Substitutions in a Nanobody Directed at RecX

The target was the regulatory protein RecX from Nocardiopsis.

Target sequence: MCEPDTPPDGDGTGAAPASGGEKALNRARGLALRMLGHKPRTAAQLEAGLLRRGHEEEVVAAVLDECTQAGLVDDAVFSRAWVSSRHHGRGLSRAALTRELRTRGVDEETVRDAVAELGDEDEAAAARALARRSLSASRGRERDTRMRRALGVLARKGYGGGVSYRIVREELESEGADIAPEPPE

Starting nanobody, numbered sequentially along the chain: QVQLVESGGGLVQAGGSLRLSCAASGSISSIALMGWYRQAPGKQRELVAAIFRNGPPYYGDFVKGRFTISRGNAKNTVYLQMNSLSVEDTAVYYCAALGRQGLAGKFGYWGQGTQVTVSS

The predicted pose of the binder on its target:
């Protein structure tokens, strides 16, 4: 890095125009900084955005490296923030979080590390909260209709069918409805 | 967290110069980039110039060599030297900082803004 803390003599009118290669880098930097200023991005998302706007591969790689070295792009940090936000805010399962991060171009090891802080208890609590909300909204409907709707919500959040059925049935039973037989021990 | 304080705005005649300063305080080790945005009445806020902690500067295309962004010796201050000003440069200029990607999603900081008015 060769930028001075204070401009050199004559900088007010003496700054040379950027070369063609530097102009290309400057344009790509502008888009990258606008994308990052809007919201955090994965490395793959930033790369794709720059390529989509027609920036050359070599220029995109240089800008991505600059952003990564500065800490503006960090897939591990992004992934941990994503997991926290989407699990607590939307109730997504580990499977759904894994898929969303992969779709955003995060490598498998980084995805695995980010979701590892969620355990079975965390997932079960989130699934129960989703089921309870669905069942509350469908009070007065037939039991099979309420079950089907709640299972649909859990499926869309990435929870497995067996665990979802057990959770929804348990939540129906705790409402005081005596509709289903007790589960086997 | 991070606070940004701008100074150096004011009234200047076309063709003149101004130097804006922005001092950051607080959790400044988390800042990856500092820069300047501006907003003229009725227009959207636009990026004027930015400088990475350890990288080259960026300038908006409308700058055309007239402005220079630099860091102060005390690494928590950035300057914008604005030369050959025209009426089109009249705007409120905001200091801004982008931090490292955070766990909670917020990583942008803004100063209160300083008015730059260029008279013809």
């Amino acid at each position: 890095m060769c930028e001075p803390d204070t401009p050199p003599d004559g900088d007010g009118t003496g700054a040379a125009p950027a070369s063609g290669g530097e102009k290309a880098l400057n344009r790509a930097r502008g888009l990258a900084l606008r994308m990052l200023g809007h919201k955090p991005r994965t490395a793959a998302q930033l790369e794709a955005g720059l390529l989509r706007r027609g920036h050359e591969e070599e220029v995109v790689a240089a800008v991505l490296d600059e952003c990564t070295q500065a800490g503006l792009v960090d897939d591990a940090v992004f992934s941990r923030a994503w997991v926290s936000s989407r699990h607590h805010g939307r109730g997504l399962s580990r499977a759904a979080l894994t898929r969303e991060l992969r779709t955003r171009g995060v490598d498998e090891e980084t995805v695995r590390d980010a979701v590892a802080e969620l355990g079975d208890e965390d997932e079960a609590a989130a699934a129960r909260a989703l089921a309870r909300r669905s069942l509350s909204a469908s009070r007065g409907r037939e039991r099979d209709t309420r079950m089907r709707r709640a299972l649909g919500v859990l499926a869309r959040k990435g929870y497995g069918g067996g665990v979802s059925y057990r959770i929804v049935r348990e939540e129906l039973e705790s409402e005081g409805a005596d509709i289903a037989p007790e589960p086997p021990e | 967290q991070v606070q940004l304080v701008e100074s150096g705005g004011g009234l200047v005649q076309a063709g003149g110069s101004l130097r804006l300063s922005c001092a950051a305080s607080g959790s400044i080790s988390s800042i990856a980039l500092m820069g300047w945005y501006r907003q003229a009445p009725g227009k959207q806020r636009e990026l004027v110039a930015a400088i990475f902690r350890n990288g080259p500067p960026y300038y908006g295309d409308f700058v055309k060599g007239r402005f220079t962004i630099s860091r102060g010796n005390a690494k928590n201050t950035v300057y914008l030297q604005m030369n050959s000003l025209s009426v089109e440069d009249t705007a409120v200029y905001y200091c801004a900082a982008l931090g490292r990607q955070g766990l909670a999603g917020k990583f942008g900081y803004w100063g209160q803004g300083t008015q730059v008015t260029v008279s013809s």

Every structure and binding outcome described here was computed rather than measured.

1. The substitution R100Y, in CDR3, weakened predicted binding relative to the template (the best design so far, here the starting nanobody). Arg100 had rested against target Gly71, whereas the tyrosine variant could not be placed reliably. A rigid ring may have fitted this loop less well than the flexible arginine, which was retained.

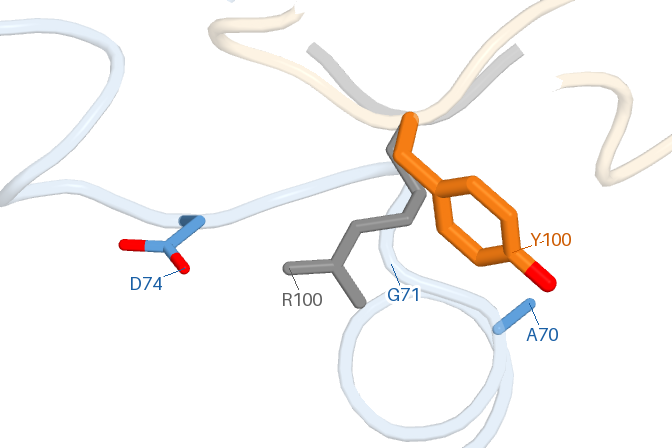
R100Y, with the old side chain in gray, the new one in orange, and target Ala70, Gly71 and Asp74 in blue. Throughout, dashed lines are the polar contacts of just the one model drawn; a bond that most other predictions lack is treated as absent in the text.

2. Compared with the template, the binder carrying L103I in CDR3 showed essentially no change in predicted affinity. Leu103 had only grazed target Val77 and Ala81, and isoleucine made no lasting contact. Binder Tyr58 gained a hydrogen bond to target Glu66 but left Leu33, while binder Ala32 left target Ala70. The template was kept.

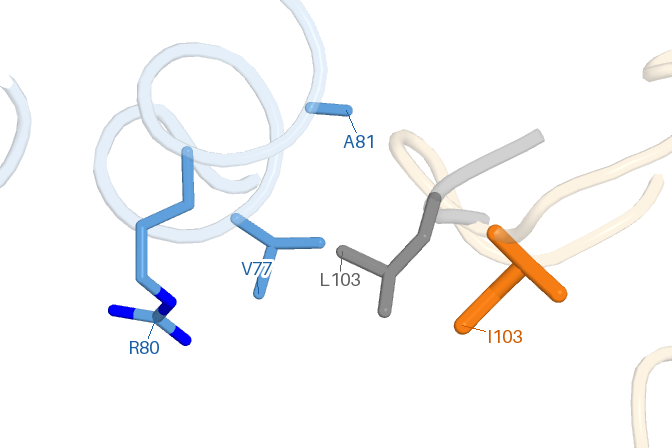
L103I with target Val77, Arg80 and Ala81.

3. Predicted affinity following Y58V, in CDR2, turned out about the same. Tyr58 had lain against target Arg29 and Leu33, and valine kept only Arg29 as the binder shifted. The ring therefore seemed dispensable at this stage, but valine offered no advantage and was not adopted.

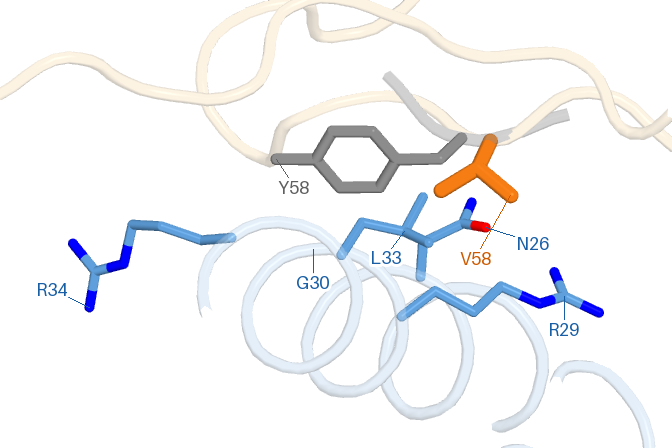
Y58V with target Asn26, Arg29, Gly30, Leu33 and Arg34.

4. With G102V, in CDR3, modelled binding was effectively unchanged. Gly102 had brushed target Val77 and Ala81, and valine only brushed Val77. The added side chain apparently buried little surface, and glycine stayed.

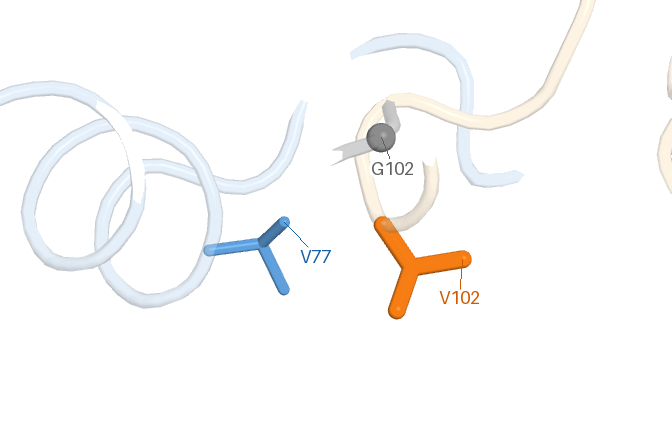
G102V with target Val77.

5. Relative to the template, the N54K variant showed about the same computed affinity. Neither residue engaged the target steadily from this CDR2 position. The binder nevertheless moved, bringing its Leu103 onto target Pro40 and Ala81. Binder Gln101 lost target Pro40 and its hydrogen bond to the Arg41 backbone, and binder Ala32 lost target Ala70. These changes may have offset one another, and Asn54 remained.

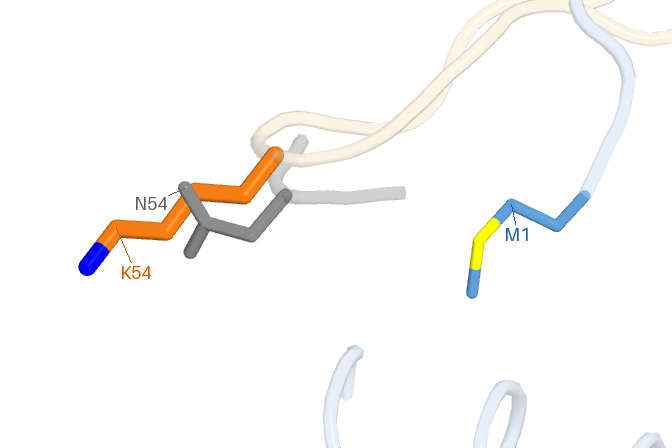
N54K with target Met1.

6. Expected affinity after P56F, in CDR2, was lower. Pro56 had made only glancing contact with target Arg29, and the variant had no dependable binding geometry. So small a contact did not explain the loss, although proline may have helped to shape the loop. The substitution was discarded.

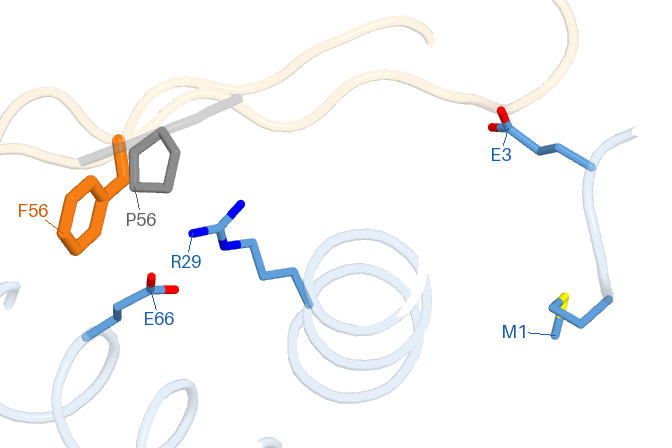
P56F with target Met1, Glu3, Arg29 and Glu66.

7. For F107D, in CDR3, the prediction was weaker binding. The phenyl ring had nestled against target Leu36, Lys39 and Pro40, and with aspartate no reliable complex emerged. Even with a lysine nearby, a short, charged side chain was probably a poor replacement for nonpolar packing. Phe107 was retained.

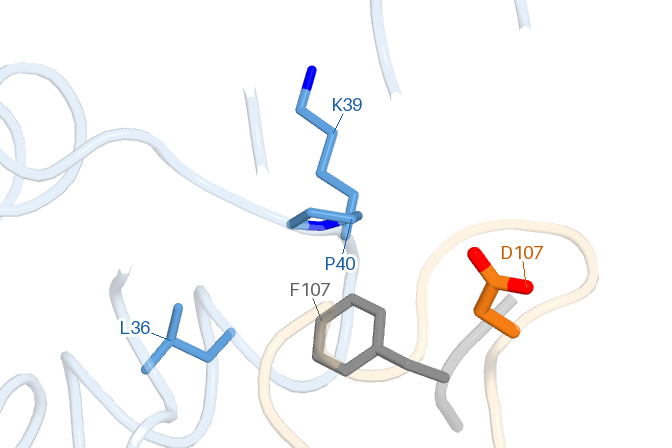
F107D with target Leu36, Lys39 and Pro40.

8. In comparison to the template, the binder carrying A32V in CDR1 showed no clear change in modelled affinity. Alanine had touched target Ala70 and Leu72, and valine kept only Leu72. In the shifted complex, binder Tyr37 gained a hydrogen bond to the target Arg34 backbone, while binder Gln101 and Phe107 lost target Val73 and Leu36, respectively. Valine was not carried forward.

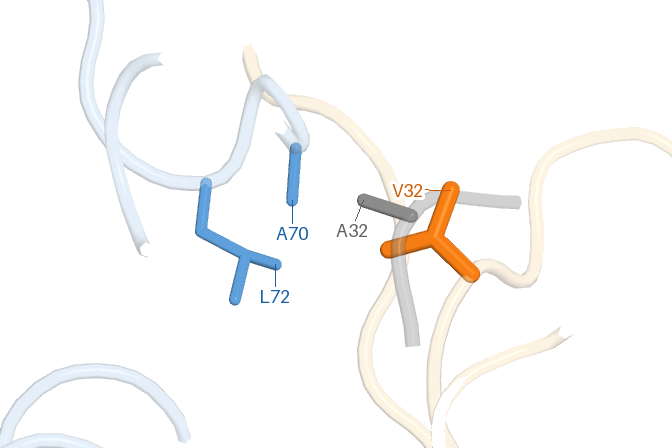
A32V with target Ala70 and Leu72.

9. Predicted affinity following Q101M, in CDR3, turned out higher. Glutamine had contacted target Pro40, Leu72 and Val73 and hydrogen-bonded to the backbones of Arg41 and Leu72. Methionine gave up those side-chain bonds, kept the main-chain bond to target Gly71, and lay against Pro40, Asp74 and Val77. A flexible, nonpolar chain apparently suited this largely hydrophobic site, although binder Tyr58 lost contact with target Leu33. The variant became the template.

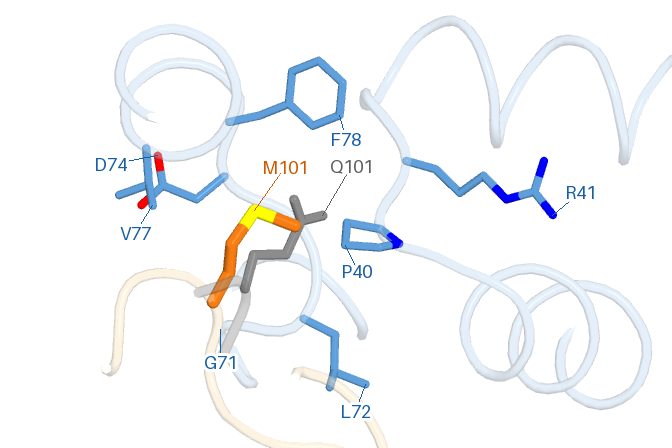
Q101M with target Pro40, Arg41, Gly71, Leu72, Asp74, Val77 and Phe78.

10. The substitution M101Y greatly weakened predicted binding relative to the new template. Where methionine had met target Pro40, Gly71, Asp74 and Val77, tyrosine left the binder without a trustworthy placement. A site that had accepted unbranched glutamine and methionine probably could not accommodate a broad ring. Met101 stayed.

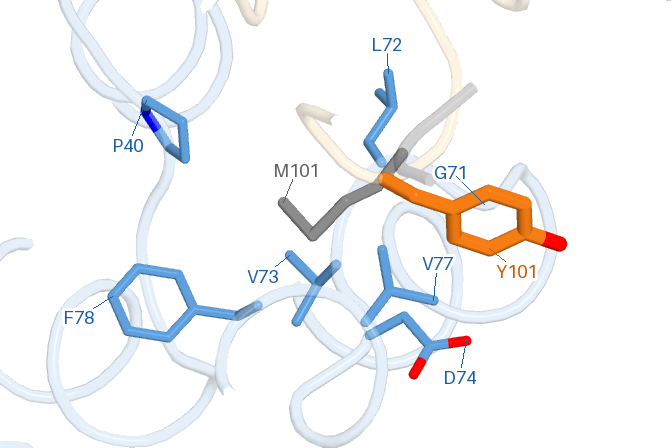
M101Y with target Pro40, Gly71, Leu72, Val73, Asp74, Val77 and Phe78.

11. Compared with the template, the binder carrying L98V in CDR3 showed a large loss of computed affinity. Leu98 had by then settled against target Leu36 and Leu72, whereas the valine variant could not be positioned with confidence. Valine is also hydrophobic, so its shorter reach or its branching near the backbone was the likely cause. Leucine was kept.

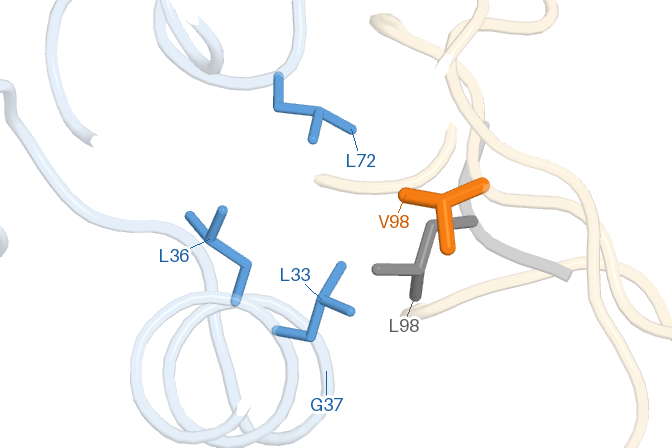
L98V with target Leu33, Leu36, Gly37 and Leu72.

12. Modelled affinity after G108I, in CDR3, was higher. Glycine had made no persistent contact, but isoleucine reached target Gly37. A helical glycine leaves the backbone exposed, and a nonpolar side chain may have covered that surface well. G108I joined Q101M in the template.

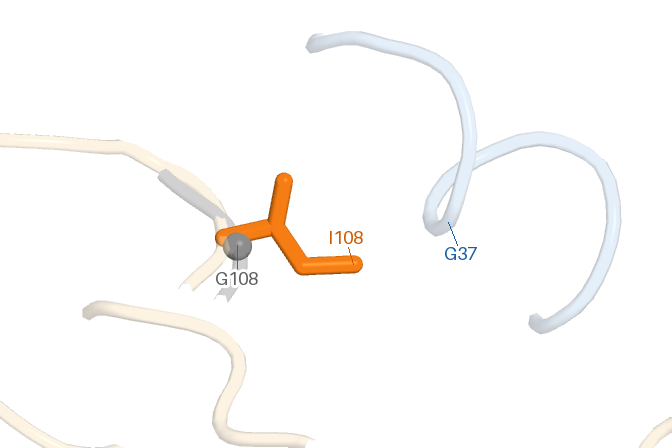
G108I with target Gly37.

13. For A32I, in CDR1, the prediction was much weaker binding. Ala32 had rested on target Leu72, whereas isoleucine met Ala70 and Gly71, and binder Met101 lost target Leu72 and Asp74. Valine had been tolerated in an earlier template, but the larger isoleucine may have crowded the target loop that Met101 also engaged. Alanine remained.

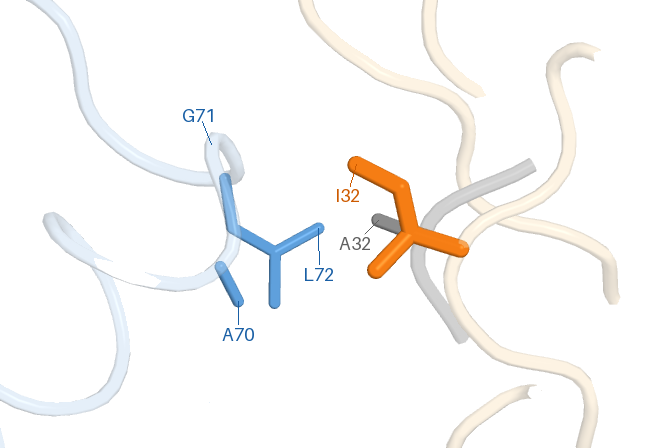
A32I with target Ala70, Gly71 and Leu72.

14. Relative to the template, the R53S variant showed no appreciable change in expected affinity. Neither side chain held a steady target contact from this CDR2 position. Binder Leu33 gained target Leu72 and binder Phe52 gained target Leu33, while binder Tyr37 lost a hydrogen bond to the backbone of target Leu33. The template was unaltered.

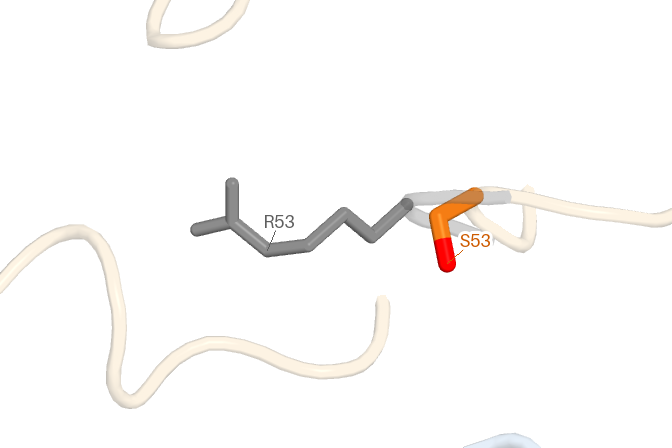
R53S, with no target residue near enough to be drawn.

15. Predicted affinity following P57T, in CDR2, turned out higher. Proline had made no stable contact, whereas the Thr57 backbone hydrogen-bonded to target Arg29. Removing the proline ring may have freed the main chain to form this bond. As the binder shifted, its Phe52 exchanged target Ala70 for Leu33 and Glu66, and its Ala32 gained Ala70. Binder Tyr37 lost its bond to the target Leu33 backbone, and binder Phe107 left target Leu72. P57T entered the template.

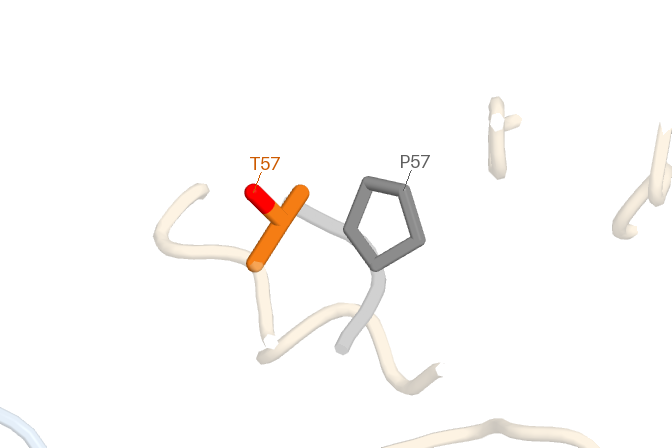
P57T, with no target residue near enough to be drawn.

16. With A50Y, in CDR2, modelled binding was greatly weakened. Alanine had only skimmed target Leu33, and tyrosine made fuller contact with it. The binder shifted, however, and although its Phe52 gained target Ala70, its Asn54 lost both Ala70 and a hydrogen bond to the target Glu66 backbone. The bulky ring probably displaced CDR2, and Ala50 was retained.

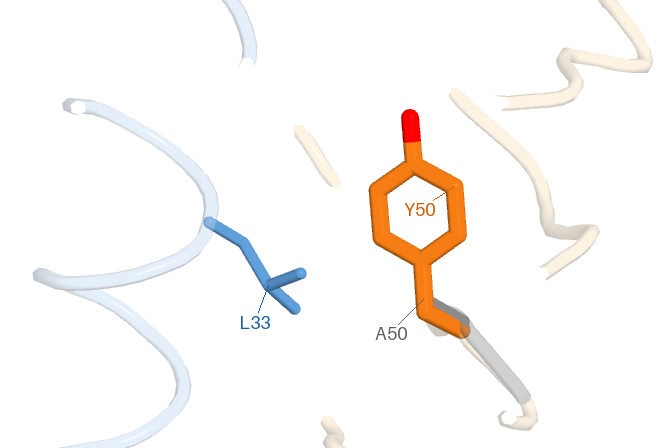
A50Y with target Leu33.

The best design combined Q101M, G108I and P57T. It was predicted to bind far better than the starting nanobody, and its interface was modelled with confidence.

Final sequence: QVQLVESGGGLVQAGGSLRLSCAASGSISSIALMGWYRQAPGKQRELVAAIFRNGPTYYGDFVKGRFTISRGNAKNTVYLQMNSLSVEDTAVYYCAALGRMGLAGKFIYWGQGTQVTVSS

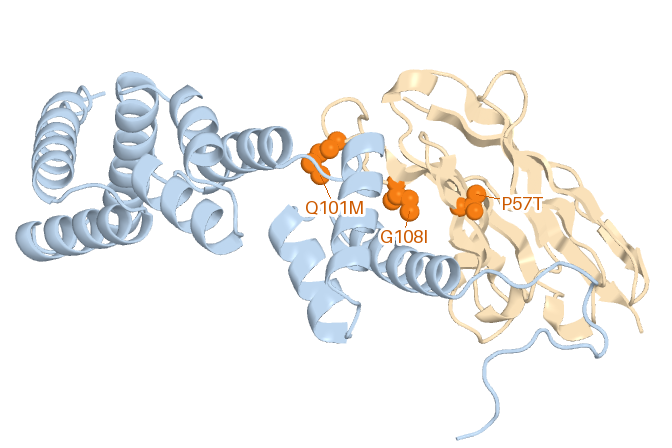
The final complex, with the target in pale blue, the binder in pale orange, and side chains that differ from the start as orange spheres.

In CDR3, the predictions favored nonpolar side chains of particular shapes. Flexible Met101 lay along target Leu72, Val73, Asp74, Val77 and Phe78, with a main-chain bond to Gly71. Leu98 reached target Leu72, and aromatic Phe107 covered target Gly37 through Pro40. Isoleucine was preferred to glycine at binder position 108, although its contact with target Gly37 was not evident in the final model.

In CDR2, the predictions favored threonine over proline at position 57, with the backbones of Thr57 and Tyr59 bonded to target Arg29 and Asn26, respectively. Binder Phe52 and Tyr58 supplied aromatic packing around target Arg29 and Leu33, though the former was never varied and the latter had tolerated valine. Small side chains suited binder positions 32 and 50.

The models argued against bulk at those two positions, against aromatic replacements for Pro56, Arg100 or Met101, and against shortening Leu98 or placing a negative charge at position 107.